# A minibinder on the strands and loops of a PilZ domain

The binder covers a surface of β-strands and adjoining loops on a PilZ domain-containing protein from unclassified Candidatus Rokubacteria. It is a 67-residue minibinder with three helices.

Target sequence: MEEKRKHPRARVYWDVTVWKVSVEDETGTQWDGETVDLSPGGVKVRFAGTLEPGTQVTLIFAPPDGGPIISARASVVRRDARGHSFAFAALSYADYVRLQKMVKART

Starting binder: MKKFTEKERLAIILQEVIFEVGEATGGREEYKKLAVKANHKAQEKMSLKEIRKAIKKYKKLLKEALQ

In silico complex, binder last:
């Protein structure tokens, strides 16, 4: 058993906004993307941008039930042909649970 | 184009500026918790005016921390 089985990634497609925030001018670059997979520690996202490892972004998920958005601060771990792998850096436990429920409801 | 409200946008900006203050001052864990809490409070309990005032406050702190 490979160590990845301790934290299996769910293969789901979910809409997500990737936002590299510029706090000075309160803007930044946004991309619309979708999840490729999700695990307790991170997410792989497919979108039309290219970010270097270590780059910090905010990932924003809009729940289908119209509830509050879920936002997560994350850093780029790596990228490949399927997308960018992000490690979550700041996400409340309550929002993590909400995100997991949203992802599992789609599978 | 983005699909979230002005309040949601400002709440995320507030979170990000607080996180950057934590990075700049070395208080990362305390400011990380504050940033997440501030985002939720902004979305749930604050007016747009209050959120903008908070952003301005933390941007001043960030500027001072970076000097």
């Amino acid at each position: 058993m490979e160590e990845k089985r301790k934290h299996p990634r769910a293969r789901v497609y979910w809409d997500v906004t990737v936002w590299k925030v510029s706090v000075e001018d309160e803007t930044g670059t946004q991309w619309d993307g979708e999840t490729v997979d999700l695990s307790p520690g991170g997410v792989k996202v497919r979108f039309a941008g290219t970010l270097e490892p270590g780059t910090q972004v905010t990932l924003i998920f809009a729940p289908p039930d119209g509830g509050p958005i879920i936002s997560a601060r994350a850093s780029v771990v790596r990228r490949d042909a399927r997308g960018h792998s992000f490690a979550f850096a700041a996400l409340s436990y309550a929002d993590y649970v909400r995100l997991q429920k949203m992802v599992k409801a789609r599978t | 184009m983005k699909k979230f409200t002005e309040k949601e946008r400002l709440a995320i900006i507030l979170q990000e500026v607080i996180f950057e203050v934590g990075e700049a001052t070395g208080g990362r864990e305390e400011y990380k918790k504050l940033a997440v809490k501030a985002n939720h409070k902004a979305q749930e309990k604050m007016s747009l005016k209050e959120i903008r005032k908070a952003i301005k406050k933390y941007k001043k702190l960030l500027k001072e921390a970076l000097q």

On the target, W19, V21, V23, I60 and I69 offer a hydrophobic surface, bordered by the charged E24, E26, R73 and D95. The binder's first helix lies across it, while the other two reach its edges.

All structures and outcomes here are computed by a structure prediction model, so real binding may differ. Each variant is built on, and compared with, the template, meaning the best design so far. Substitutions are always in the binder.

## 1. E8->Q and K59->I

Binder E8 rests against target I69. Binder K59 hydrogen-bonds to the backbone of target V23 and E24 and forms a salt bridge with target E26. Predicted binding is reduced. Q8 keeps its contact, but I59 only grazes target V23. Isoleucine has neither a charge nor a side-chain donor to offer this acidic loop, which probably explains part of the loss.

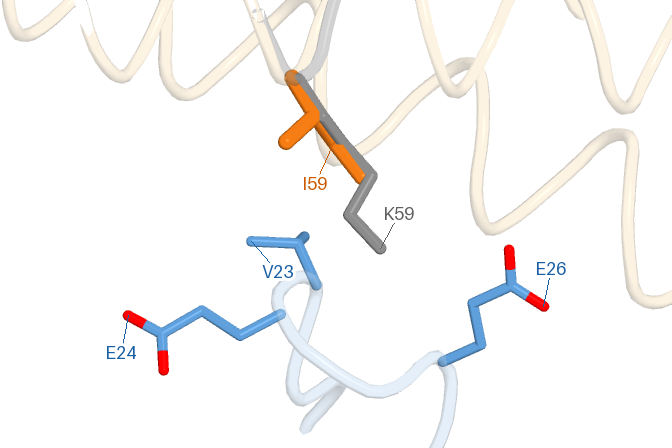
K59->I beside target V23, E24 and E26, with the old side chain gray, the new one orange and target residues blue. Here and below, any dashes link polar atoms that lie close in one sampled model; only those that persist from model to model count as bonds in the text.

## 2. L10->F and V36->A

Both positions are peripheral, with binder L10 brushing target E26 and binder V36 brushing target A90 and S92. The pair reduces predicted binding. F10 remains marginal and A36 contacts target S92, but hydrogen bonds from binder K32 to target A89 and from binder H40 to target D95 disappear. The smaller alanine may let helix 2 settle differently.

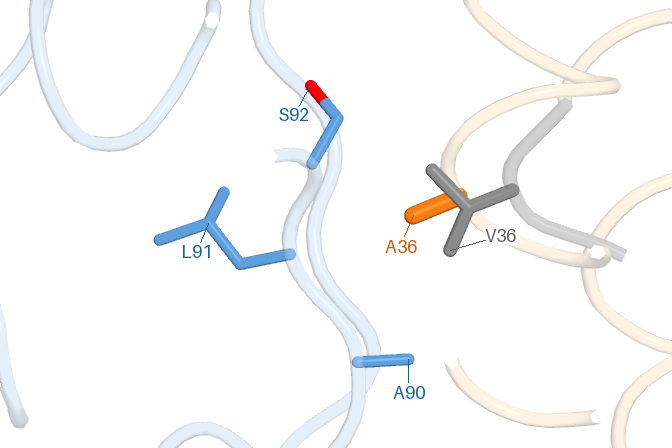
V36->A near target A90, L91 and S92.

## 3. R9->F and L62->A

Binder R9 lies against target W19 and hydrogen-bonds to the backbone of target E26, while binder L62 skims target V23. Here predicted binding is reduced. F9 still meets the tryptophan but cannot make the hydrogen bond, and A62 has no stable contact. Either loss may outweigh a new salt bridge between binder E23 and target R73.

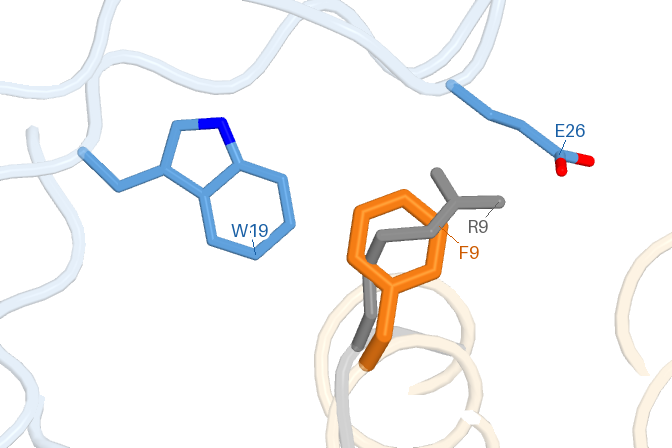
R9->F with target W19 and E26.

## 4. E16->R and V36->W

Binder E16 contacts target V21, hydrogen-bonds to target T58 and pairs with target R73. Binder V36 lightly touches target A90 and S92. Predicted binding is sharply reduced, and the model cannot place the binder reliably. Arginine would bring positive charge toward target R73, and tryptophan could crowd helix 2, though without a trustworthy pose both explanations are tentative.

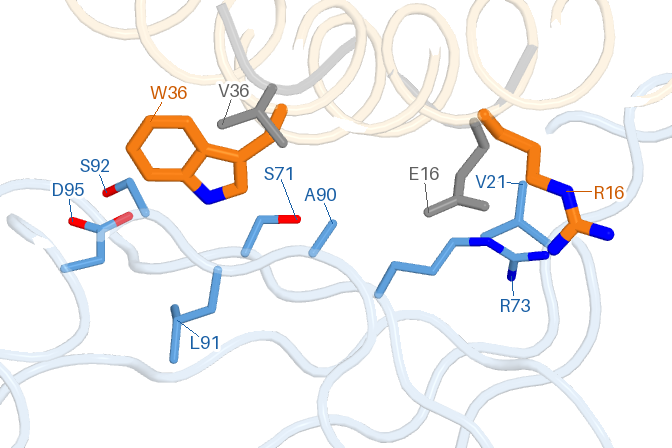
E16->R and V36->W with target V21, S71, R73, A90, L91, S92 and D95.

## 5. E8->R and Q43->F

Binder E8 leans on target I69, and binder Q43 just reaches target P68 and I69. These substitutions leave predicted binding reduced. R8 only grazes the target, F43 finds no lasting partner, and binder H40 loses its bond to target D95. A nearby hydrophobic loop apparently does not guarantee that an added ring will pack.

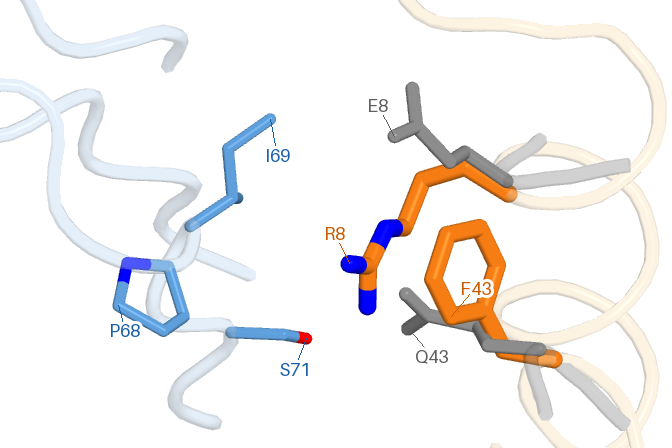
E8->R and Q43->F near target P68, I69 and S71.

## 6. E20->Q and K63->R

Binder E20 sits against target V23, and binder K63 has no consistent target contact. Predicted binding is improved, and both substitutions enter the template. Q20 keeps the valine contact, while R63 has no steady partner yet. Binder E23 gains a salt bridge to target R73, and binder E16 gains contact with target V23 but loses its bond to target T58. A neutral amide may suit the valine and nearby acidic loop better than a carboxylate, although neither substitution is tested alone.

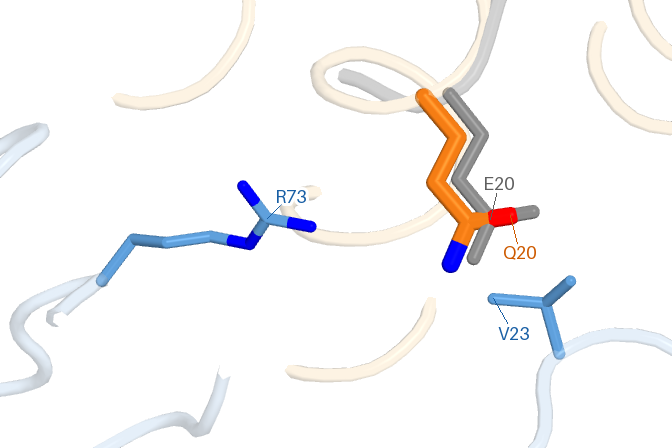
E20->Q with target V23 and R73.

## 7. F4->Y and I13->E

Binder F4 covers target T17, W19 and I60, and binder I13 contacts target W19 and E26. The result is a large reduction in predicted binding. Y4 gains a hydrogen bond to target T17, but E13 gives up isoleucine's packing and puts negative charge near target E26. Binder R9 also loses its hold on target W19 and E26. Repulsion and lost hydrophobic cover are plausible causes.

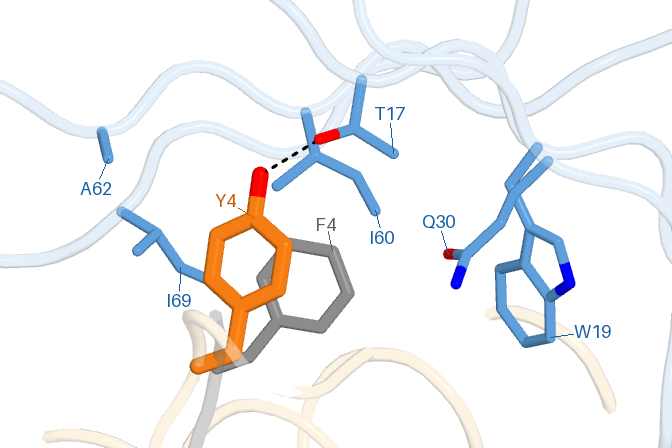
F4->Y among target T17, W19, Q30, I60, A62 and I69.

## 8. E8->V and V36->S

In the template, binder E8 contacts target I69, and binder V36 skims target A90, L91 and S92. Predicted binding is greatly reduced. V8 and S36 make only glancing contacts, and binder F4 leaves target T17. Valine and serine both favor helices less than glutamate or alanine do, but the small contact changes hardly explain so large an effect.

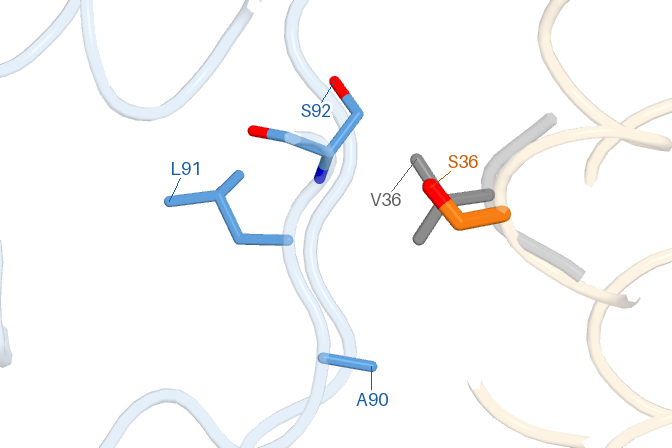
V36->S beside target A90, L91 and S92.

## 9. E8->N, E16->Q and N39->Q

Binder E8 touches target I69, binder E16 contacts target V21 and V23 and pairs with target R73, and binder N39 hydrogen-bonds to target S71. Together the substitutions reduce predicted binding severely. N8 keeps its contact, but Q39 loses the serine bond. Q16 hydrogen-bonds to target T58 and R73, which may be a poor replacement for the charged pair.

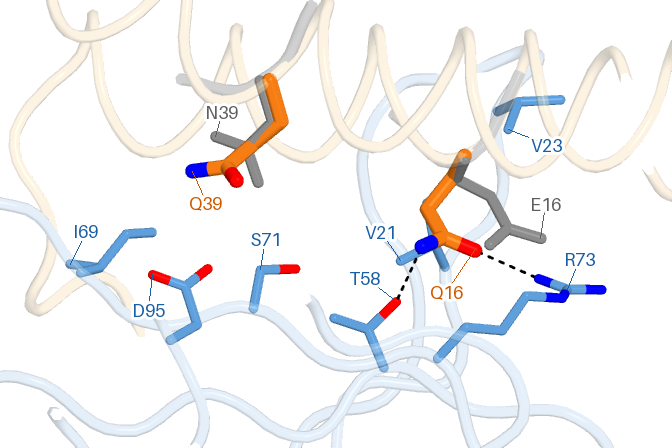
E16->Q and N39->Q with target V21, V23, T58, I69, S71, R73 and D95.

## 10. A38->M and I55->L

Binder A38 makes no persistent target contact, and binder I55 only brushes target E26. This variant improves predicted binding and becomes the template. M38 and L55 engage the target no more than their predecessors. However, binder Q15 and Q43 gain hydrogen bonds to the backbone of target S71 and I69, respectively, while binder N39 loses its bond to target S71. The benefit may be indirect, through better packing among the binder's helices.

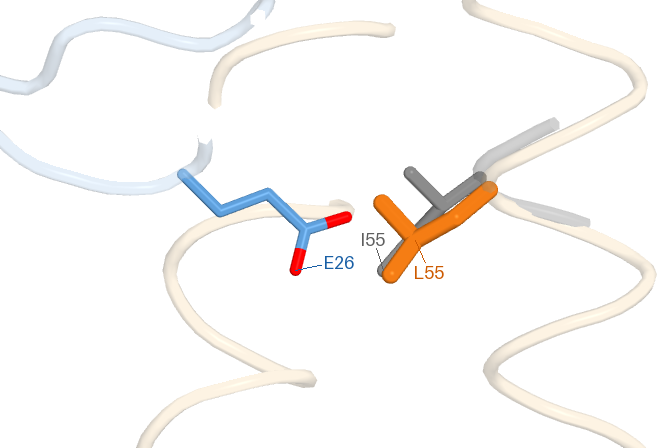
I55->L near target E26.

## 11. I12->W, K32->Y and L62->F

Binder I12 nestles among target W19, T58, I60 and I69. Binder K32 rests on target A90, and binder L62 grazes target V23. With these aromatic replacements, predicted binding is much reduced. Y32 keeps its contact and F62 settles against the valine, but W12 trades target T58 for S71. Binder K3, E8 and Q15 all lose interactions, suggesting that the large ring displaces helix 1.

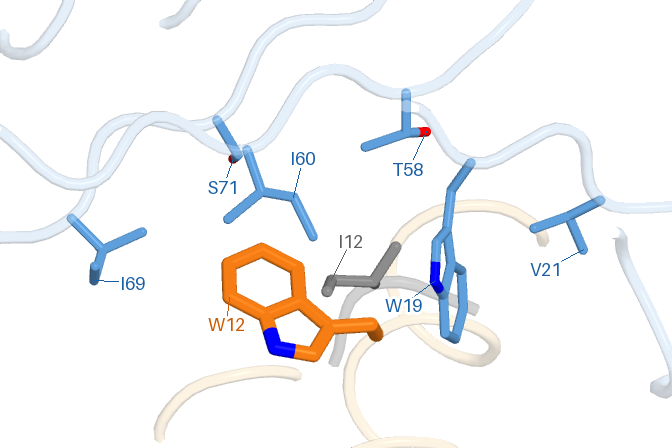
I12->W among target W19, V21, T58, I60, I69 and S71.

## 12. F19->L, V36->I and R52->K

Binder F19 lies against target R73 and A90, binder V36 contacts target S92, and binder R52 has no regular target partner. Predicted binding is improved, so all three substitutions are carried forward. L19 and I36 keep the same partners, K52 remains unengaged, and binder Q43 gains packing against target P68. A smaller side chain at 19 and a larger one at 36 may fit more snugly, but the contacts do not single out a cause.

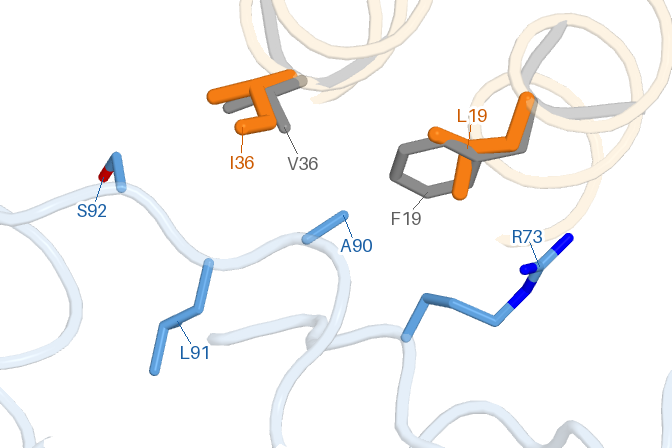
F19->L and V36->I with target R73, A90, L91 and S92.

## 13. L19->K and H40->Q

Binder L19 contacts target R73 and A90, and binder H40 hydrogen-bonds to target D95. Predicted binding is heavily reduced, with no dependable placement of the binder. Lysine would set a positive charge beside the arginine, and glutamine might not reproduce histidine's bonding geometry. Both explanations remain uncertain.

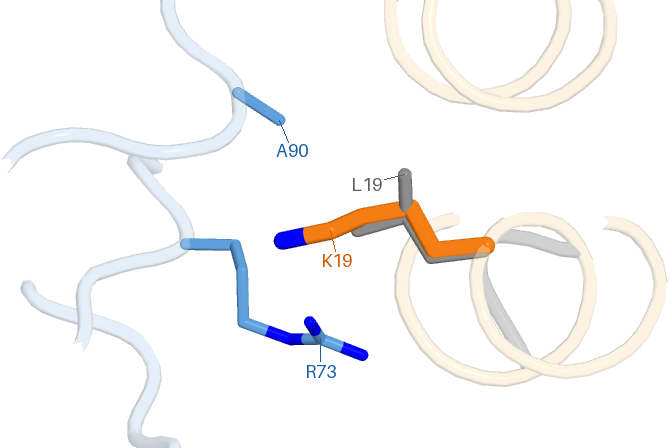
L19->K with target R73 and A90, the variant laid onto the earlier design's pose.

## 14. E8->Y and L10->I

Binder E8 sits on target I69, while binder L10 makes slight contact with target E26. The variant has reduced predicted binding. Y8 and I10 keep those same contacts, though binder Q43 loses packing against target I69 and binder K59 against target E26. The ring finds no new partner, and the contacts give no clear reason for the decline.

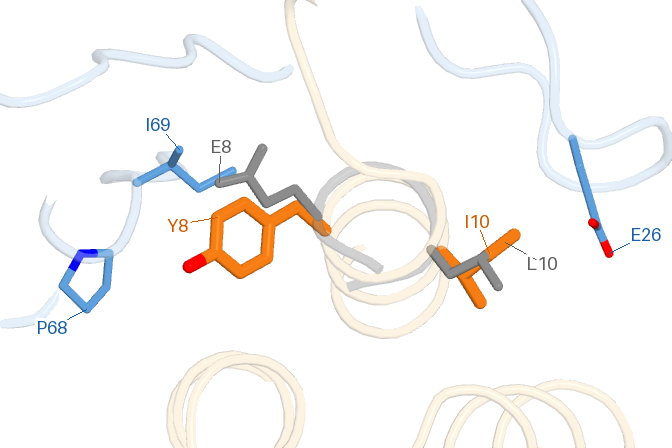
E8->Y and L10->I near target E26, P68 and I69.

## 15. R9->H and E16->I

Binder R9 engages target W19 and the backbone of target E26. Binder E16 contacts target V21 and V23 and pairs with target R73. A reduction in predicted binding follows. H9 preserves both interactions, and I16 packs against the valines and the arginine. Yet the salt bridges from binder positions 16 and 23 to target R73 are gone, so hydrophobic contact probably cannot replace charge pairing here.

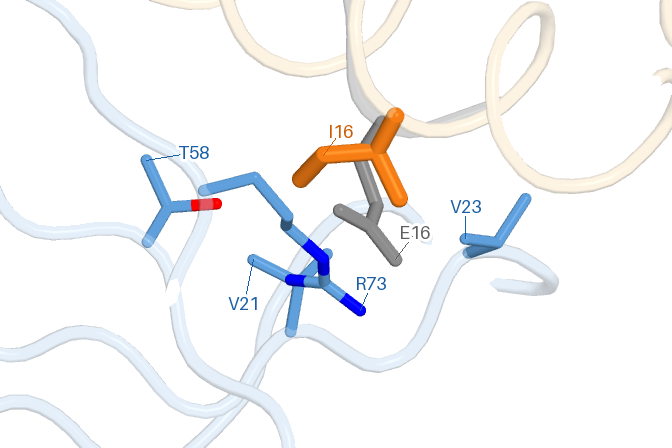
E16->I with target V21, V23, T58 and R73.

## 16. Q15->R, I36->V and L55->I

Binder Q15 hydrogen-bonds to the backbone and side chain of target S71, binder I36 contacts target S92, and binder L55 skims target E26. Predicted binding is reduced. R15 keeps the hydrogen bonds, and V36 and I55, both starting residues, keep their contacts. Binder F4, I12 and Q43 lose contact with target T17, I69 and P68, respectively, despite some new packing elsewhere. The reversions may undo earlier gains, but arginine's proximity to target R73 could also matter.

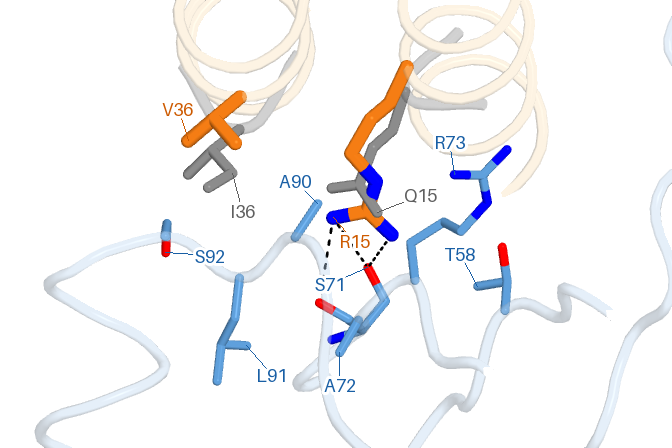
Q15->R and I36->V with target T58, S71, A72, R73, A90, L91 and S92.

## 17. I12->Y and H40->Y

Binder I12 fills the space among target W19, T58, I60 and I69, and binder H40 bonds to target D95. The two tyrosines reduce predicted binding substantially. Y12 leaves target T58 and I69 and reaches S71, while Y40 has no stable contact. As with tryptophan at 12, binder E8 and Q15 lose interactions, again suggesting that a large ring fits poorly.

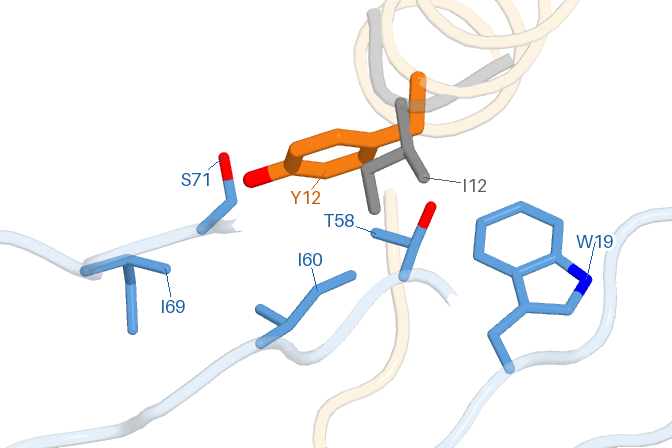
I12->Y among target W19, T58, I60, I69 and S71.

## 18. H40->N and K59->N

Binder H40 hydrogen-bonds to target D95, and binder K59 grips target V23, E24 and E26. Predicted binding is strongly reduced, and the binder adopts a different pose. N40 has no lasting contact, while N59 touches target E26 and bonds to its backbone without a salt bridge. Shortening both side chains probably loosens anchors on opposite edges of the site.

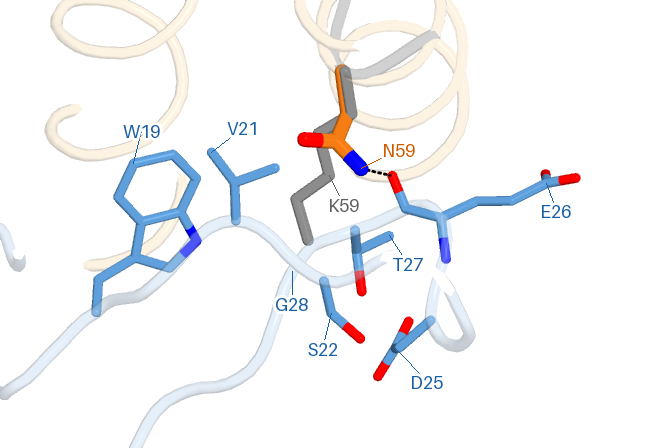
K59->N with target W19, V21, S22, D25, E26, T27 and G28, the old binder laid onto the new pose.

## The best design

Variant 12 is the best overall, carrying F19->L, E20->Q, V36->I, A38->M, R52->K, I55->L and K63->R. Its predicted binding is greatly improved over the start, and its interface is modelled with confidence. In this complex, binder R63 forms a salt bridge with target E24.

Final binder: MKKFTEKERLAIILQEVILQVGEATGGREEYKKLAIKMNHKAQEKMSLKEIKKALKKYKKLLREALQ

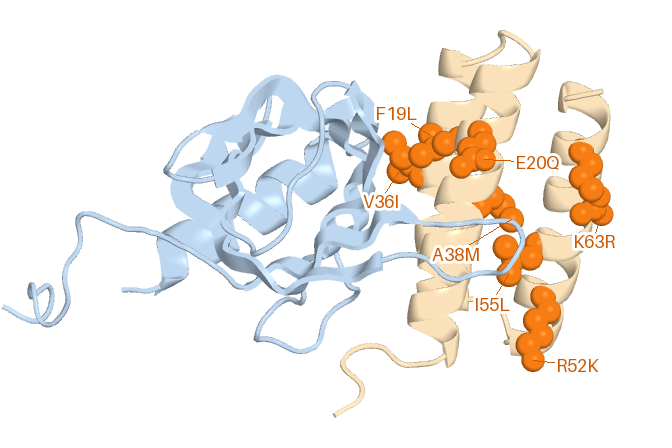
The whole final complex, with the target pale blue, the binder pale orange and side chains that differ from the start as orange spheres.

## What this target wants from a binder

Because substitutions came in groups, preferences at single positions are inferences. The predictions favor hydrophobic cover over target W19, I60 and I69, supplied by binder F4, I12 and I13, with an aliphatic side chain at 12. Binder L19 and I36 suit the edge near target A90 and S92, and neutral Q20 suits target V23.

Around this center, the predictions favor matched polar partners. Binder E16 and E23 pair with target R73, while binder R9, K59 and R63 hold the target's acidic loop. Binder H40 bonds to target D95, and binder Q15 and Q43 bond to the target backbone. Binder E8 is worth keeping, since every variant replacing it fares worse, although its contacts do not show why.

The predictions argue against large aromatic residues at binder position 12, negative charge at 13, positive charge facing target R73, and very small or bulky residues at 36. They also disfavor giving up binder H40 or K59. The favored changes are modest ones that preserve these anchors, including some with little direct target contact.